User: The target is Replicative helicase inhibitor G39P N-terminal domain-containing protein: MITRSDALDIMTAVIAAHPRTAPRWHDDPDAARATADIWAKMFNRHNLAAPDILEAVIVRAADTPQTAPEPGELVAAARQIRQDRASREQGDRDQRALHEAKIDRKIANFAGNFGMEIDGPIR

The starting nanobody, numbered sequentially, is: EVQLVESGGGLVQAGGSLRLFCAASGFPFIFTYMAWLRQAPGKRREWVADIDGNGRTRYADSVKDRFTISRDNAKNTVSLQMNSLKPEDTAIYFCARYFQFIDIRTAPEIAPDIYWGQGTQVTVSS

Predicted structure:
């Protein structure tokens, strides 16, 4: 579940990625908290994980750098990231089933490694 | 999961120096505000110093010119260099991460959305 704290981390990443266009949430702490609560509800409606949403911030900023994203854009991008990972994992399971000697590996998650393994694949 | 692990505490003579370290993980470190706070026996936690994502620093008047906060974004660490230590600097020192809209200087123990480490003891003998 996305907490208020997770949503605040995501909003902070938006500020970092879009320094000229991100809303100035730090100017109004009560509004920032209320926004974070609403963002958390939007993300939880789709059962999204914080790592996928953080990756969505990066992907969206790389693709459309001129404007900060609305939260719905992050939802759409995070859902796509989750779907792409699920497709890769199905392919990996199929390869493993085809041969026994394959190296067993854990599910890799680009966005999921933001919070669990800083030394991981997110660079 | 957010983890903050302090180290470098110990016993030191008045006038001496000590360097504290905080290893951070489980959050986007380079974007966040980091702080050192301390809690002396029988007192509430008080703010000592903080540093933002751009490296801008602030210090409590009681430690200004004696303490230096810094961050290493490559290692995800925050450090606190403490010089000219006094017996009143004796406390448990905590590393904290917080969001820029929080005023960490006032009533930090009751502010929501602040994350703390376990603390490291600093004891300054006279």
């Amino acid at each position: 579940m996305i907490t208020r704290s997770d949503a605040l981390d995501i909003m902070t990443a938006v500020i970092a990625a879009h320094p000229r266009t991100a809303p100035r949430w730090h100017d109004d702490p009560d509004a920032a908290r209320a926004t974070a609560d609403i963002w958390a509800k939007m993300f939880n409606r789709h059962n999204l994980a914080a790592p996928d949403i953080l990756e969505a911030v990066i992907v969206r900023a790389a693709d459309t750098p001129q404007t900060a994203p609305e939260p719905g854009e992050l939802v759409a991008a995070a859902r796509q990231i989750r779907q792409d990972r699920a497709s890769r994992e199905q392919g990996d399971r199929d390869q493993r089933a085809l041969h026994e000697a394959k190296i067993d590996r854990k599910i890799a998650n680009f966005a999921g490694n933001f919070g669990m393994e800083i030394d991981g694949p997110i660079r | 999961e957010v983890q903050l692990v302090e180290s470098g505490g110990g016993l030191v003579q008045a006038g001496g120096s000590l360097r504290l370290f905080c290893a951070a993980s489980g959050f986007p470190f380079i974007f966040t505000y980091m702080a050192w706070l301390r809690q002396a026996p029988g007192k509430r936690r008080e703010w000592v110093a903080d540093i933002d994502g751009n490296g801008r620093t602030r210090y409590a008047d009681s430690v200004k010119d004696r303490f230096t906060i810094s961050r290493d974004n490559a290692k995800n660490t925050v450090s606190l260099q403490m010089n000219s230590l006094k017996p009143e600097d004796t406390a448990i020192y905590f590393c904290a991460r917080y969001f820029q809209f929080i005023d960490i200087r006032t009533a930090p123990e009751i502010a929501p959305d602040i994350y703390w480490g376990q603390g490291t003891q600093v004891t300054v003998s006279s």

Reply: All structures and outcomes here are computed predictions, not measurements.

User: The binder's F101, in CDR3, has no reliable contacts because the starting pose is uncertain. Is F101->M a downgrade?

Reply: Yes, a predicted downgrade. The mutant's pose is also uncertain, so contacts cannot explain why.

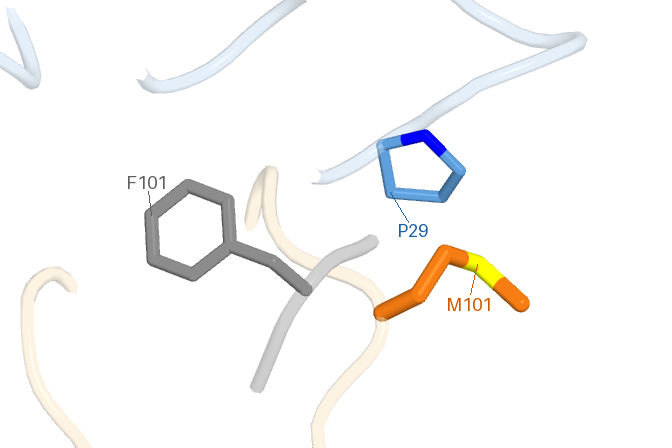
F101->M near target P29, with the old side chain overlaid in gray, the new one orange and the target blue. Throughout, dashed lines are the polar contacts of just the one model drawn; a bond that most other predictions lack is treated as absent in the text.

User: How does F27->R rank against the start, where this CDR1 residue also lacks reliable contacts?

Reply: Below it, by prediction. Again, no dependable pose offers a reason.

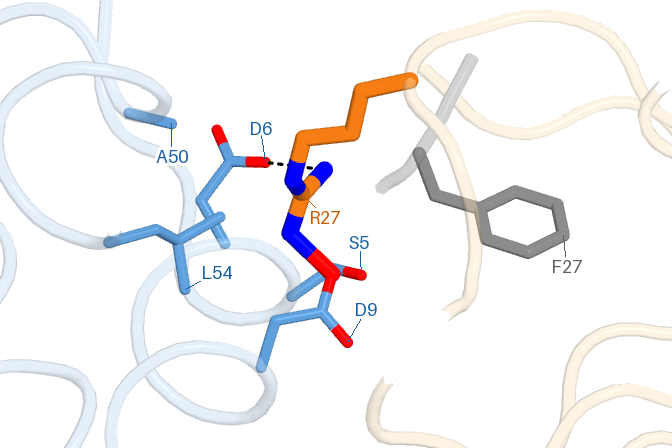
F27->R, overlaid near target S5, D6, D9, A50 and L54.

User: G53 in CDR2 has no established partners either. Should I expect G53->Y to leave binding intact, or change it?

Reply: Expect a change for the better. Y53 rests against target T12 and A16, and its ring probably supplies a helix-packing surface that glycine lacks. This becomes the best design so far.

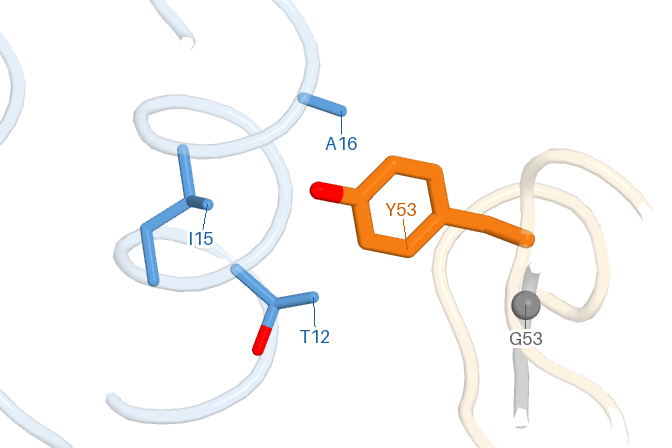
G53->Y beside target T12, I15 and A16.

User: F31 in CDR1 touches target A13 and L54, and F99 in CDR3 touches target L8 and D9. Is F31->L/F99->H a downgrade?

Reply: Yes, a computed downgrade. L31 only grazes target D9, T12 and L54, while H99 meets target S5, L8 and D9, hydrogen-bonding to D9. Binder Y53 loses target A16, and binder F101 loses target P29 and R33, suggesting that the pair loosens the wider interface.

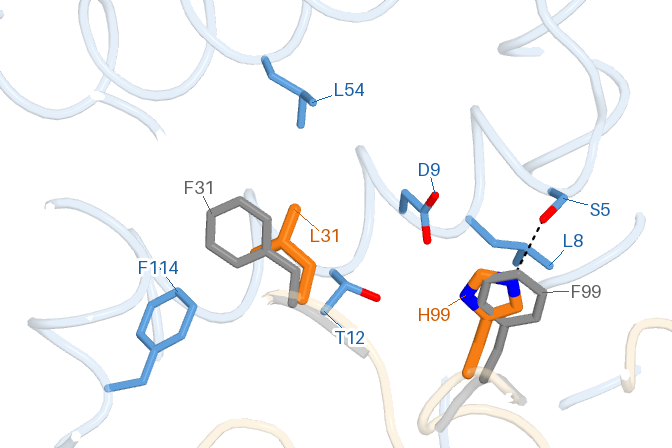
F31->L/F99->H, overlaid near target S5, L8, D9, T12 and L54.

User: Where does F31->L alone rank, replacing the ring against target A13 and L54?

Reply: Below the best design so far in predicted binding. The pose becomes uncertain, so leucine may fill that space less well in this background.

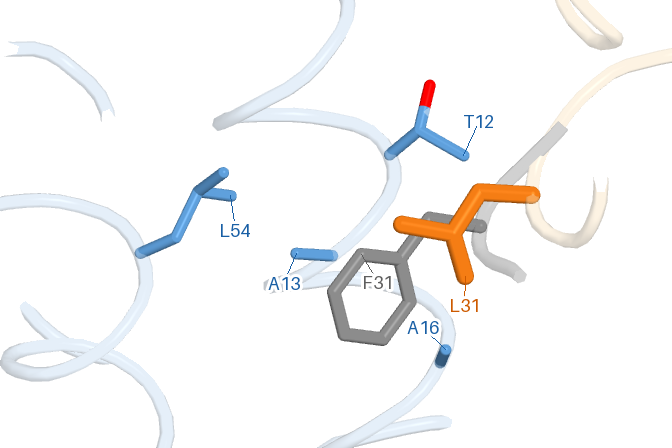
F31->L beside target T12, A13, A16 and L54.

User: R97 in CDR3 makes a hydrogen bond to target S5 and a salt bridge with target D9. Does R97->D change binding?

Reply: It changes predicted binding much for the worse, leaving no reliable pose. Aspartate probably turns attraction to D9 into repulsion.

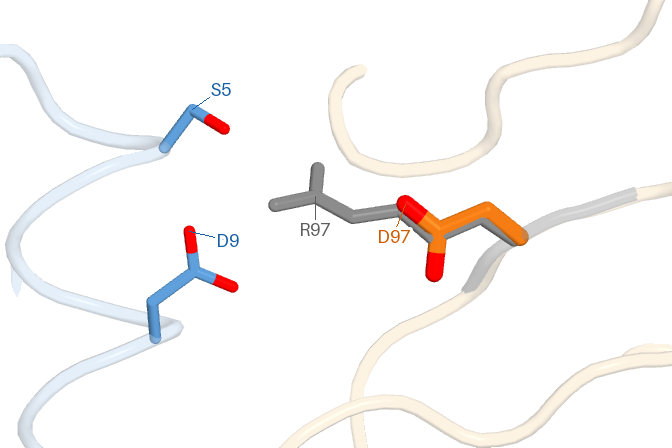
R97->D, laid onto the earlier pose beside target S5 and D9.

User: T32 in CDR1 just brushes target D9. Should T32->D count as a downgrade?

Reply: Yes, a large predicted downgrade. The binder cannot be placed with confidence, perhaps because the new carboxylate would sit near the negative D9.

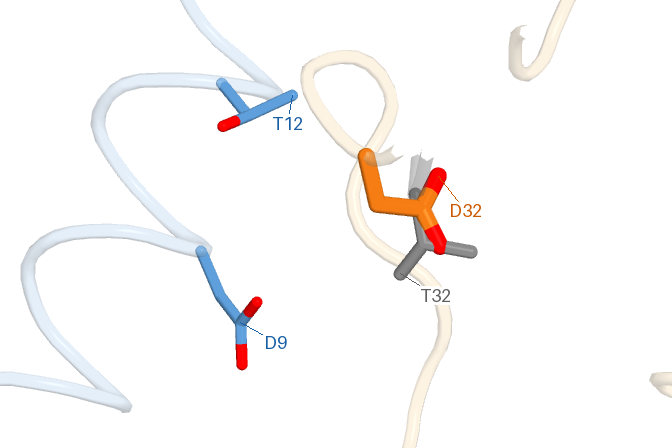
T32->D, laid onto the earlier pose beside target D9 and T12.

User: P112 in CDR3 lies against target R33 and hydrogen-bonds to it through the backbone. How does P112->V rank?

Reply: It is predicted below the best design so far, with an uncertain pose. Proline's rigid ring may hold the backbone in position for that bond.

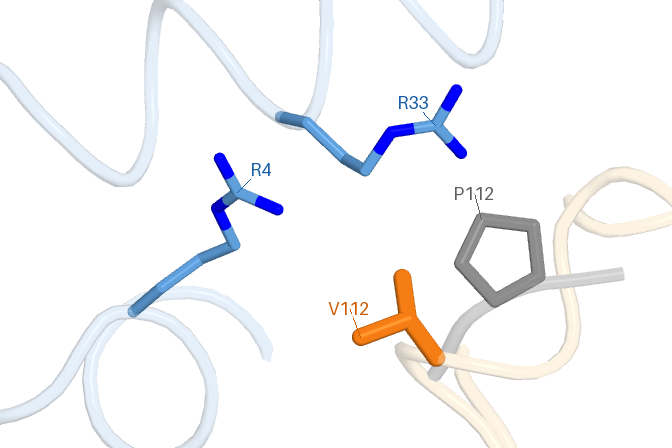
P112->V beside target R4 and R33.

User: Binder Y53 covers target T12 and A16. Does Y53->T leave binding intact?

Reply: No, modelled binding changes for the worse. T53 makes no lasting contact, probably because it lacks tyrosine's reach.

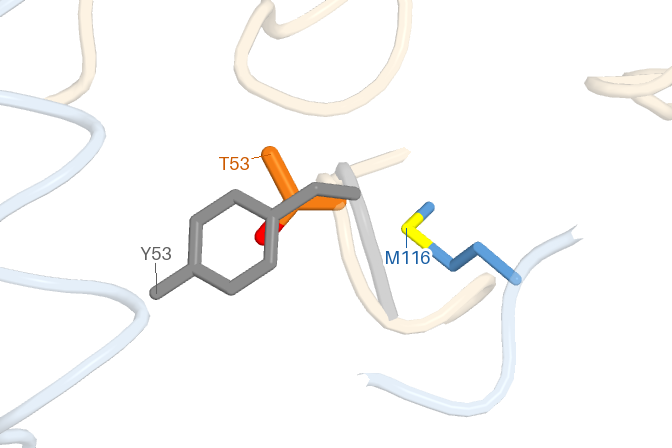
Y53->T, overlaid near target M116.

User: Binder F31 touches target A13 and L54, while binder F101 nestles among target L8, H26, P29, A32 and R33. Is F31->Y/F101->V a downgrade?

Reply: Yes, a steep one by prediction, with no trustworthy pose. Valine may underfill the pocket, but the added hydroxyl at position 31 could also matter.

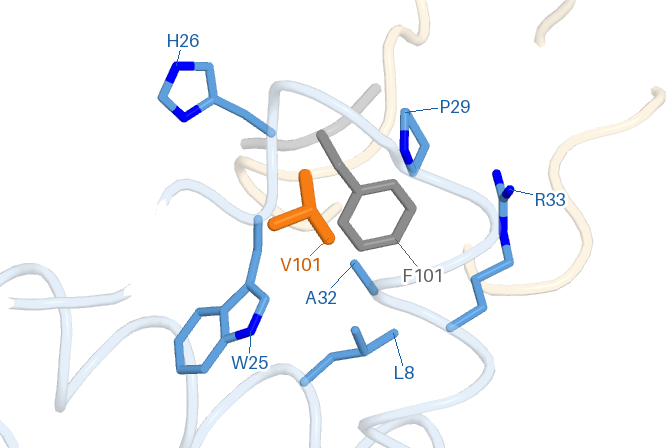
F101->V among target L8, W25, H26, P29, A32 and R33.

User: How does F31->L/F99->Y rank, given that the old rings meet target A13 and L54, and L8 and D9, respectively?

Reply: Far below the best design so far in computed binding, with the pose unresolved. F31->L alone costs less, which suggests that tyrosine's hydroxyl adds a penalty here.

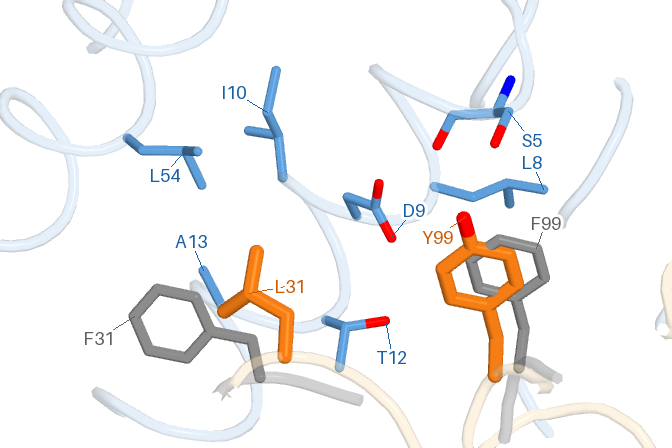
F31->L/F99->Y, laid onto the earlier pose near target L8, D9, A13 and L54.

User: I110 in CDR3 makes no consistent target contact. Should I expect I110->D to leave binding intact, or change it?

Reply: Expect a large change for the better, making this the best design so far. D110 has no consistent contact either, although binder F31 gains target T12. The contacts hardly explain so large a gain; an effect on loop shape or overall charge is possible.

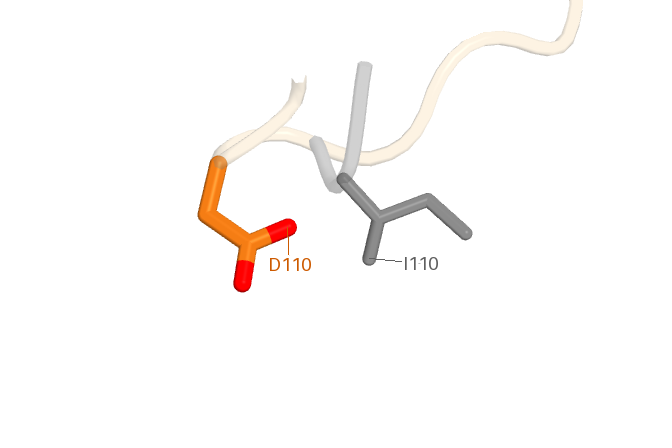
I110->D, with no target residue near enough to draw.

User: Binder Y53 still covers target T12 and A16, and binder F101 fills the pocket of target L8, H26, P29, A32 and R33. Is Y53->P/F101->L a downgrade?

Reply: Yes, a major predicted downgrade, without a dependable pose. Removing both rings probably costs packing, though their effects cannot be separated.

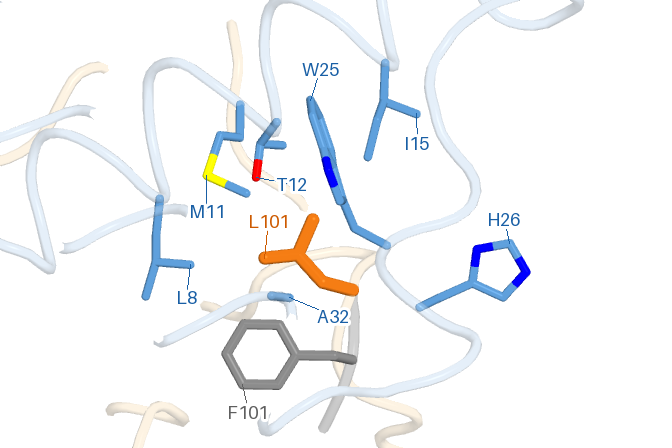
F101->L near target L8, W25, H26 and A32.

User: P28 in CDR1 rests on target D9 and L54, and binder F101 occupies that same pocket. Where does P28->H/F101->D rank?

Reply: Far below the best design so far, as modelled. The binder adopts a different pose, with H28 grazing target E55 and D101 finding no stable partner. Burying a charge in the largely nonpolar pocket is probably costly, but H28 may contribute.

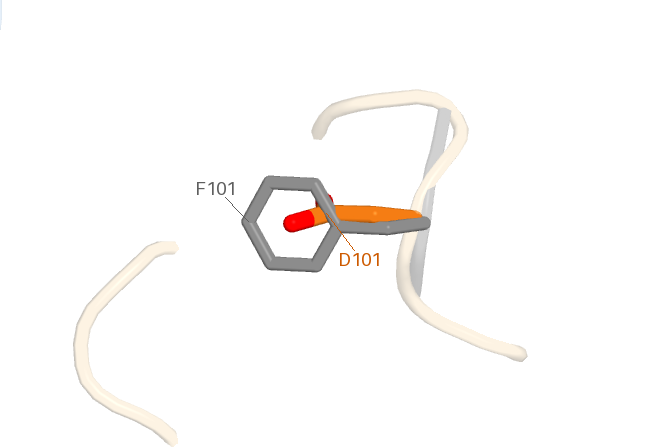
F101->D, overlaid on the new pose with no target residue close enough to show.

User: Binder F99 lies against target L8 and D9. Does F99->H alone change binding?

Reply: Yes, predicted binding is much worse. H99 keeps both contacts and adds a hydrogen bond to D9, so the contacts do not explain the drop. Perhaps the more polar ring is harder to bury beside L8.

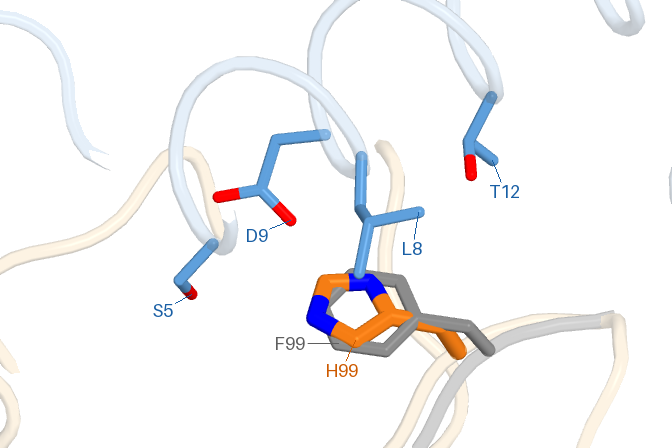
F99->H beside target S5, L8, D9 and T12.

User: In CDR3, D113 forms salt bridges with target R4 and R33 and touches target L8, while Y115 hydrogen-bonds to target S5. Is D113->I/Y115->H a downgrade?

Reply: Yes, a large computed downgrade, and no convincing pose remains. Leaving the arginines without their acidic partner is a plausible cause, though neither substitution is isolated.

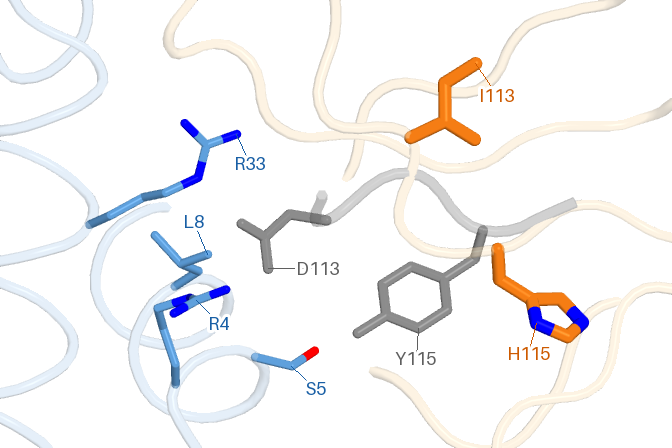
D113->I/Y115->H, laid onto the earlier pose beside target R4, S5, L8 and R33.

User: Binder R97 keeps its salt bridge with target D9. How does R97->T rank?

Reply: Far below the best design so far in predicted binding, with an uncertain pose. Since neutral and acidic replacements both fare badly, arginine's long, positive side chain probably matters.

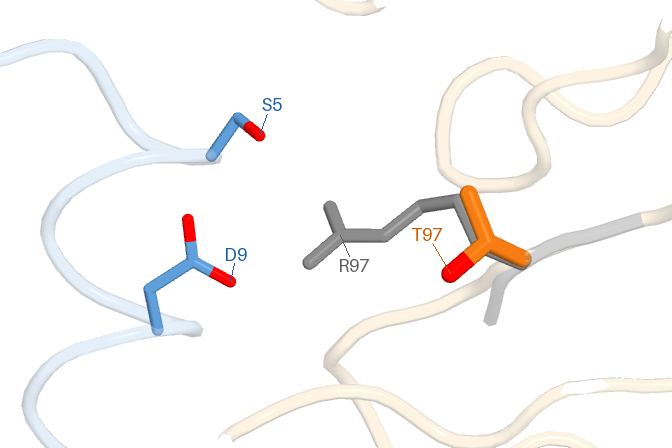
R97->T, laid onto the earlier pose beside target S5 and D9.

User: Binder F31 now touches target T12, A13, A16 and L54, while its neighbour T32 has no lasting contact. Should I expect F31->L/T32->S to leave binding intact, or change it?

Reply: Expect a change for the better, and both substitutions are kept. L31 touches only target A13, S32 has no lasting contact, and binder F99 gains target S5. The smaller pair may let the loops settle differently. However, the earlier, unfavorable F31->L mutant lacks both S32 and D110, so serine cannot take sole credit.

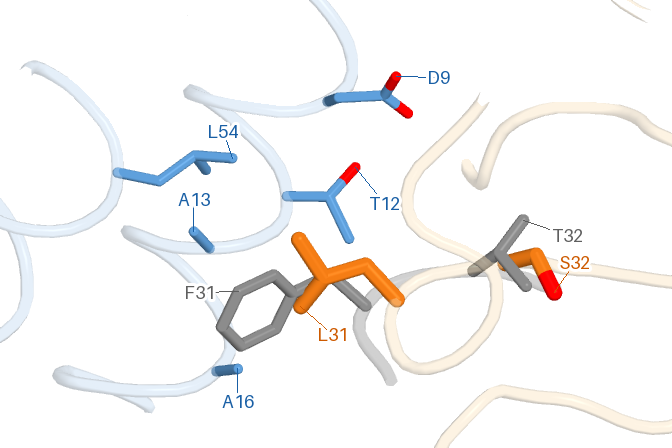
F31->L/T32->S near target D9, T12, A13, A16 and L54.

User: Which design is best overall?

Reply: The one carrying F31->L/T32->S/G53->Y/I110->D, which is predicted to bind far better than the start and has a confidently modelled interface: EVQLVESGGGLVQAGGSLRLFCAASGFPFILSYMAWLRQAPGKRREWVADIDYNGRTRYADSVKDRFTISRDNAKNTVSLQMNSLKPEDTAIYFCARYFQFIDIRTAPEDAPDIYWGQGTQVTVSS

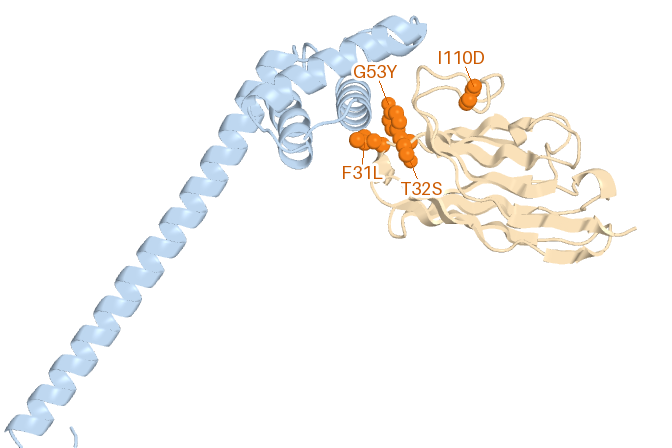
The whole complex, with the target pale blue, the binder pale orange and side chains that differ from the start as orange spheres.

User: What does this target want from a binder?

Reply: The predictions favor a CDR3 that combines matched charges with nonpolar rings. Binder R97 pairs with target D9, and binder D113 with target R4 and R33. Binder F99 lies against target S5 and L8, and binder F101 fills the pocket of target L8, H26, P29, A32 and R33. Support for D113, and much of that for F101, comes from paired substitutions.

Around this core, they favor a large aromatic at binder position 53 to reach target T12 and A16, and proline at 112 against target R33. Binder P28 adds contact with target D9 and L54, and binder Q100 with target H26. Aspartate is preferred to isoleucine at 110 despite lacking direct contact, while leucine at 31 comes out ahead only alongside S32 and D110.

The predictions disfavor acidic side chains at binder positions 32 and 97 near target D9, removal of the salt bridges, more polar rings at 99, and loss of the aromatic rings at 53 and 101.